# A minibinder against a halobacterial DUF429 protein

The starting design is an 80-residue minibinder that rests its fourth and fifth helices against a DUF429 domain-containing protein from Halobacteria. All structures and binding outcomes here are computed, not measured.

Target sequence: MTAVGVDWASGCWVVVVHEGDDVAITTEPAMLNVWREHGRAADAVLVDVPVGLPETASRACDRAAASLLGERHSSVFDVPCRAAVEADDYEVARAENGGRLGSQSWGLVPRIREVDCFLDARPEAEAQVFESHPEVCYAAFAARVDADDPGSKRETEGLDARLAILDAVDEGFGERIRGFVEDRRADPQWHHRIQSGRLDDVLDAAVLALTAKEGSFGVLPADRDADDRQVIVYPGDGA

Starting binder: MSEDSKLLIRLMKSFSEEHPDKPSEMSKVADSAEDSLEFEDLNELSEESRQKLLDFLAQHVDQFSPSMLKKFLEFDAAND

On helix 5, the binder's Leu69, Phe72 and Leu73 cover a patch formed by the target's Leu32, Arg113, Cys117 and Phe118. Binder Asp55, Asp76 and Asp80 form salt bridges with a target cluster of Arg36, Arg40 and Arg122, while binder Lys70 and Glu74 lie near target Asp120.

Each candidate is compared with the reference, the best design so far. All substitutions are in the binder.

## Helices 4 and 5 and their connecting loop

Problem: Weaker or stronger: the binder with Ala58Asp?

Solution: Much weaker, by prediction. Ala58, on helix 4, only grazes target Pro29, Ala30 and Asn33, and the candidate cannot be placed reliably. A charged group may be hard to accommodate there.

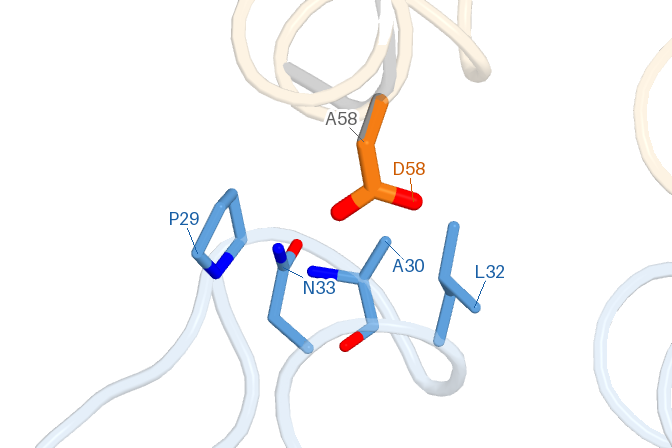
Ala58Asp laid onto the reference pose, with the old side chain gray, the new one orange, and target Pro29, Ala30, Leu32 and Asn33 blue. In every panel, a dashed line is a polar contact in that particular model; the discussion ignores those that don't recur across predictions.

Problem: Would you expect Glu74Trp to destabilise the complex?

Solution: No, the complex is predicted to be stabilised. Glutamate puts a negative charge near target Asp120, whereas tryptophan hydrogen-bonds to Asp120 and lies against it and Ala121. Binder Ala58 also gains contact with target Leu32. Less repulsion or more packing may help. This candidate becomes the reference.

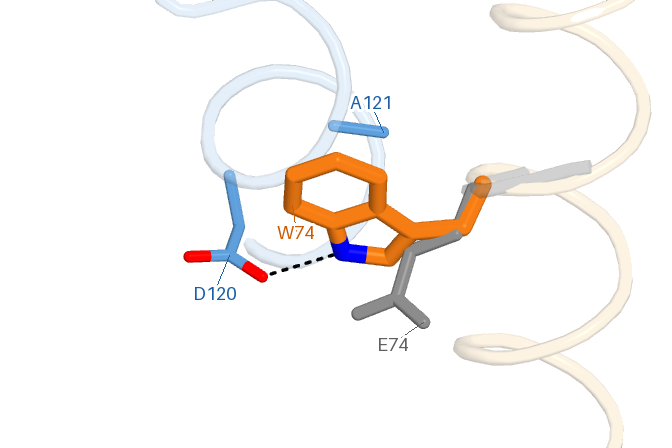
Glu74Trp beside target Asp120 and Ala121.

Problem: Is binding gained or reduced with Ser65Val?

Solution: Predicted binding is sharply reduced. Ser65, in the loop before helix 5, has no lasting target contact, and the candidate finds no dependable placement. Contacts do not explain this; perhaps serine helps start the helix.

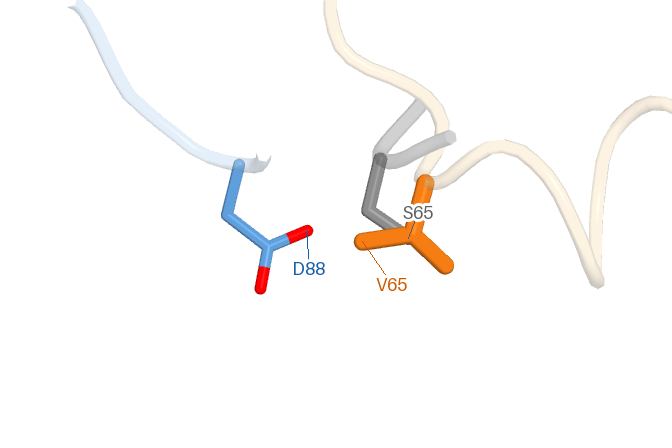
Ser65Val near target Asp88.

## Helix 5 and the binder's tail

Problem: Will the target be bound less tightly after Asp80Ala?

Solution: Yes, far less tightly in the model. The terminal Asp80 forms salt bridges with target Arg36, Arg40 and Arg122, while alanine merely brushes Arg122. Losing that charge pairing is the likely cost.

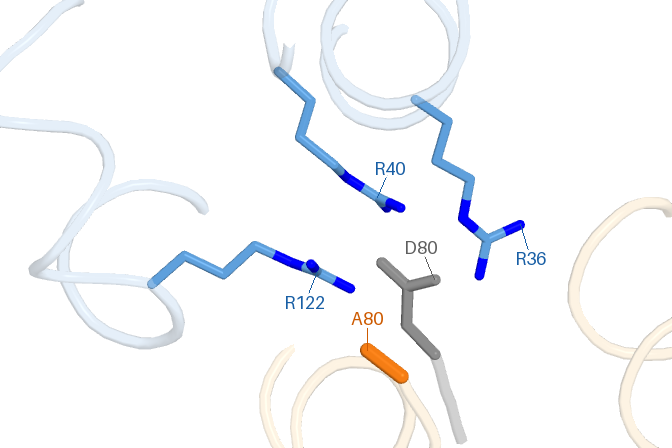
Asp80Ala with target Arg36, Arg40 and Arg122.

Problem: Is the binder weaker or stronger with Leu69Val?

Solution: It is predicted to be much weaker. Leu69 rests against target Arg113 and Cys117, and with valine no reliable binding arrangement emerges. Valine is shorter and less suited to helices, so both reach and helix stability may suffer.

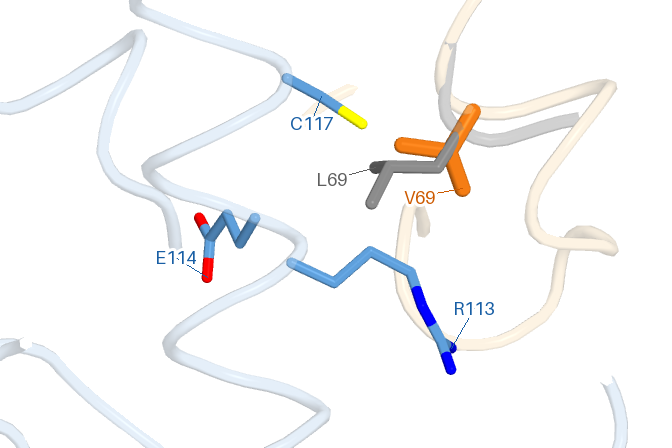
Leu69Val with target Arg113, Glu114 and Cys117.

Problem: Would Trp74Ile be expected to destabilise the complex?

Solution: No, computed stability stays about the same. Isoleucine gives up the hydrogen bond and packing at target Asp120 and only skims Ala121, suggesting that these contacts are dispensable. The reference keeps Trp74.

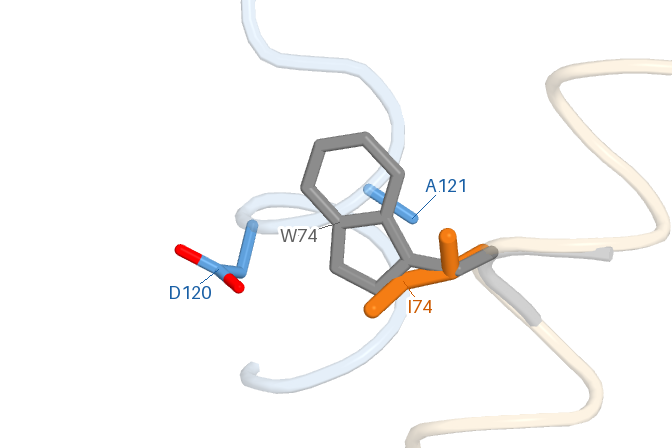
Trp74Ile beside target Asp120 and Ala121.

Problem: Does Asp80Lys increase or reduce binding?

Solution: It greatly reduces predicted binding. Lysine pairs with target Glu124, but forfeits the arginine salt bridges and brings positive charge near Arg122. Binder Ala58 and Pro66 also lose contact with target Leu32 and Asp88, respectively. Together with the alanine result, this argues for an acidic residue here.

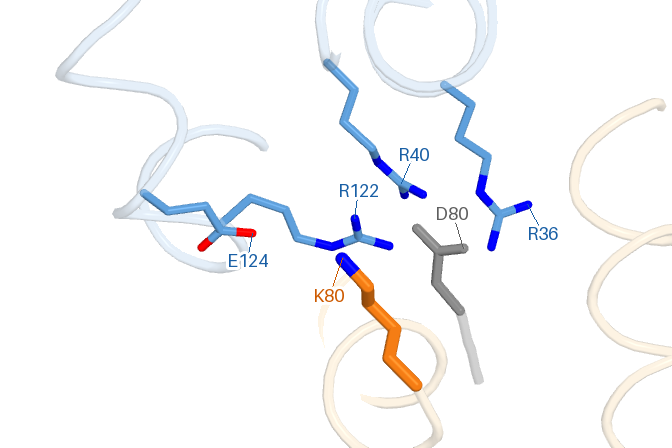
Asp80Lys with target Arg36, Arg40, Arg122 and Glu124.

Problem: Will the target be held less tightly after Leu73Met?

Solution: No, more tightly, according to the prediction. Both side chains sit against target Leu32, Cys117 and Phe118, so the contacts alone do not explain the gain. The longer, more flexible methionine may fit this nonpolar patch more closely. This candidate, carrying Met73 and Trp74, becomes the reference.

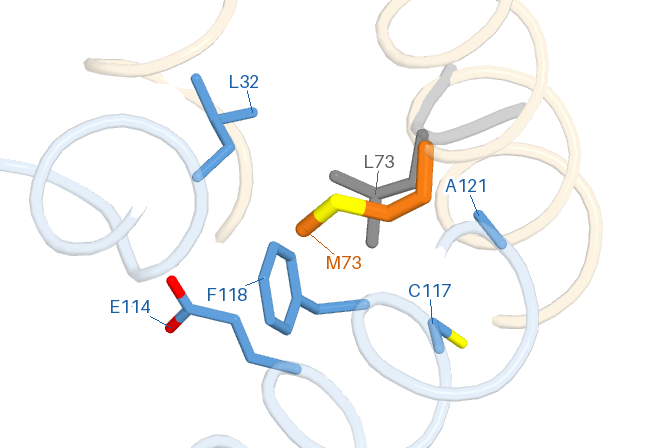
Leu73Met with target Leu32, Cys117 and Phe118 among its neighbours.

## The interface flanks and an outlying loop

Problem: Weaker or stronger: the binder carrying Ala58Tyr?

Solution: Far weaker in the model. Tyrosine keeps alanine's contact with target Leu32, adds Asn33 and hydrogen-bonds to Arg36, but binder Asp55 loses its salt bridge to that arginine. Since aspartate also fares badly, position 58 may have room only for a small side chain.

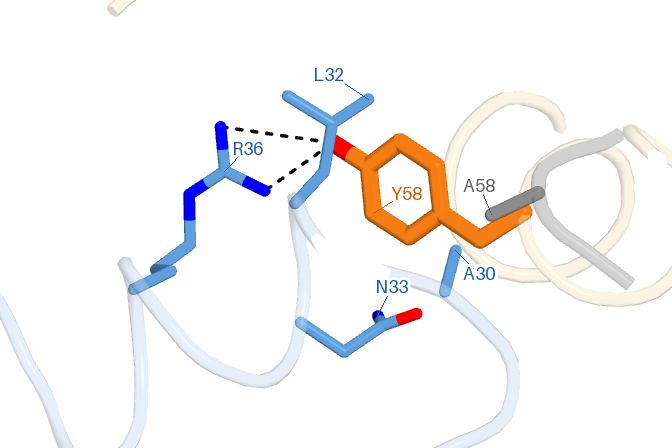
Ala58Tyr with target Ala30, Leu32, Asn33 and Arg36.

Problem: Would you expect Ser36Asp to make the complex less stable?

Solution: No, predicted stability is essentially unchanged. Neither serine nor aspartate makes a persistent target contact from this binder loop, which probably explains the tolerance. Serine stays.

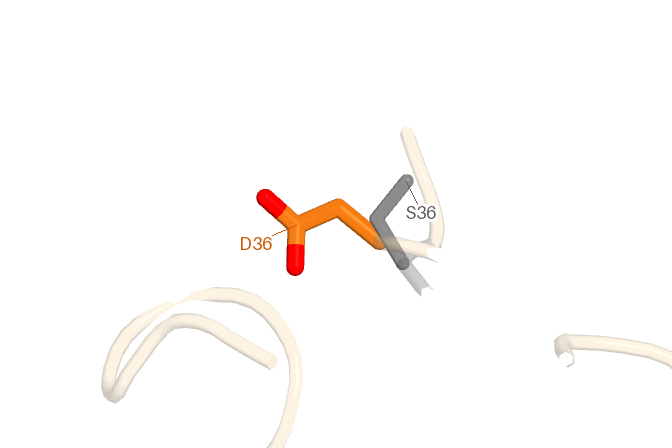
Ser36Asp, with no target residue close enough to draw.

Problem: Is binding gained or reduced with Trp74Glu?

Solution: Neither; predicted binding is about the same. Tryptophan's hydrogen bond and packing give way to a like charge near target Asp120, but binder Lys70 gains a salt bridge to Asp120, possibly compensating. Tryptophan's earlier advantage does not reappear with Met73 present, and the contacts do not show why. Trp74 remains.

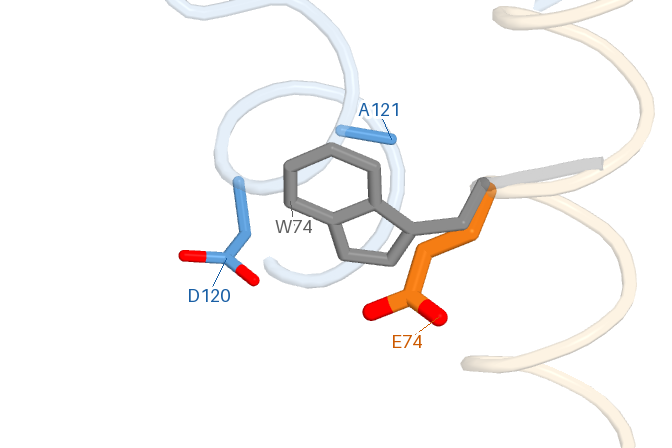
Trp74Glu beside target Asp120 and Ala121.

Problem: Will the target be bound less tightly after Asp62Gln?

Solution: No, about equally tightly in the model. Asp62, on helix 4, pairs with target Arg111 but also sits near the negative Glu114. Glutamine leans on target Trp8 instead. Removing an attraction and a repulsion together may even out. The reference retains Asp62.

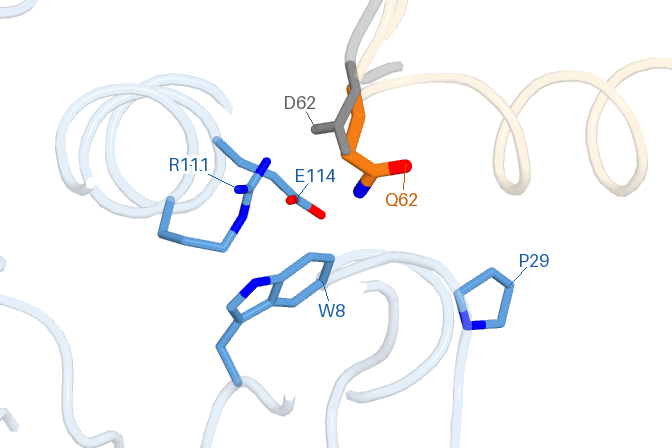
Asp62Gln with target Trp8, Pro29, Arg111 and Glu114.

## Helix 5 beside target residues 120 to 122

Problem: Weaker or stronger with Asp76Asn?

Solution: Neither, by prediction. The similarly shaped asparagine still touches target Leu32 but loses the salt bridges to Arg36 and Arg122. Binder Asp80 reaches those arginines too, which may make this charge redundant. Asp76 is kept.

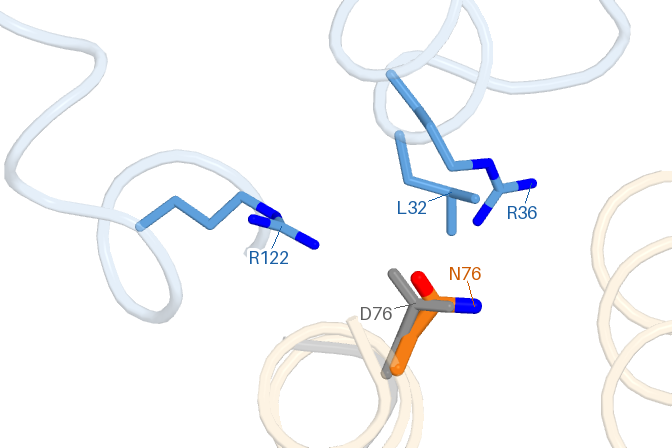
Asp76Asn with target Leu32, Arg36 and Arg122.

Problem: Should Trp74Phe destabilise the complex?

Solution: No, stability is expected to stay much the same. Phenylalanine still lies against target Asp120 and Ala121 without the hydrogen bond, and binder Lys70 gains a salt bridge to Asp120. The hydrogen bond again looks optional. The reference is unchanged.

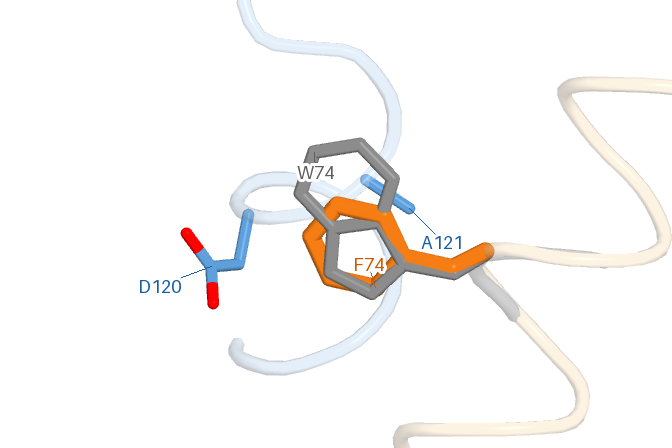
Trp74Phe beside target Asp120 and Ala121.

Problem: Is binding gained or reduced with Ala77Phe?

Solution: Computed binding is greatly reduced. Both side chains touch target Ala121 and Arg122, but with phenylalanine, binder Asp55, Asp62 and Ala58 lose their respective contacts with target Arg36, Arg111 and Leu32. The bulky ring may tilt the binder and lift helix 4 away.

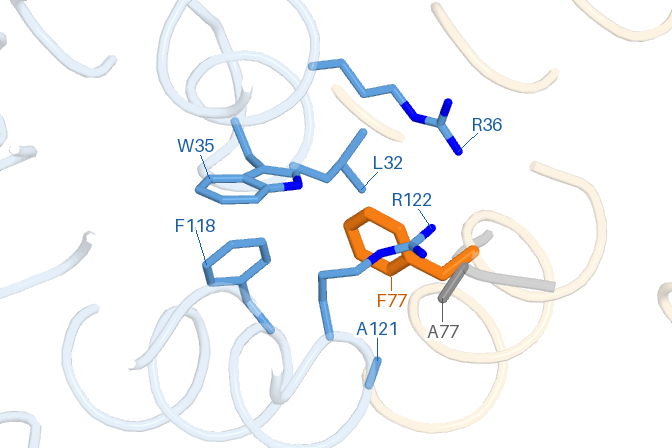
Ala77Phe with target Leu32, Trp35, Arg36, Phe118, Ala121 and Arg122.

## The whole interface

The best design combines Leu73Met and Glu74Trp. It is predicted to bind far better than the start, with a confidently modelled interface.

Final binder: MSEDSKLLIRLMKSFSEEHPDKPSEMSKVADSAEDSLEFEDLNELSEESRQKLLDFLAQHVDQFSPSMLKKFMWFDAAND

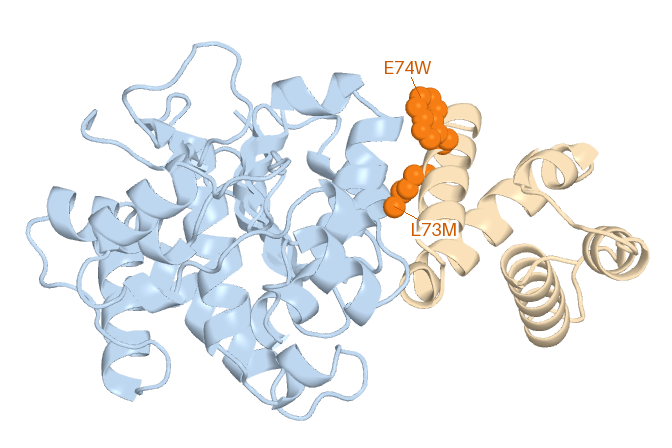
The final complex, with the target pale blue, the binder pale orange, and the side chains changed by Leu73Met and Glu74Trp as orange spheres.

The predictions favour a nonpolar helix 5 face over target Leu32, Cys117 and Phe118, with leucine rather than valine at binder position 69 and methionine at 73, alongside the unvaried Phe72. They also favour aspartate at 80, facing the target's arginine cluster. Binder position 74 accepts varied side chains, with tryptophan ahead of glutamate only in the Leu73 background, while 36, 62 and 76 tolerate the substitutions tried.

The modelled results argue for keeping alanine at 58 and 77 and serine at 65. They argue against neutralising or reversing the charge at 80, and against added bulk that costs helix 4 its salt bridges.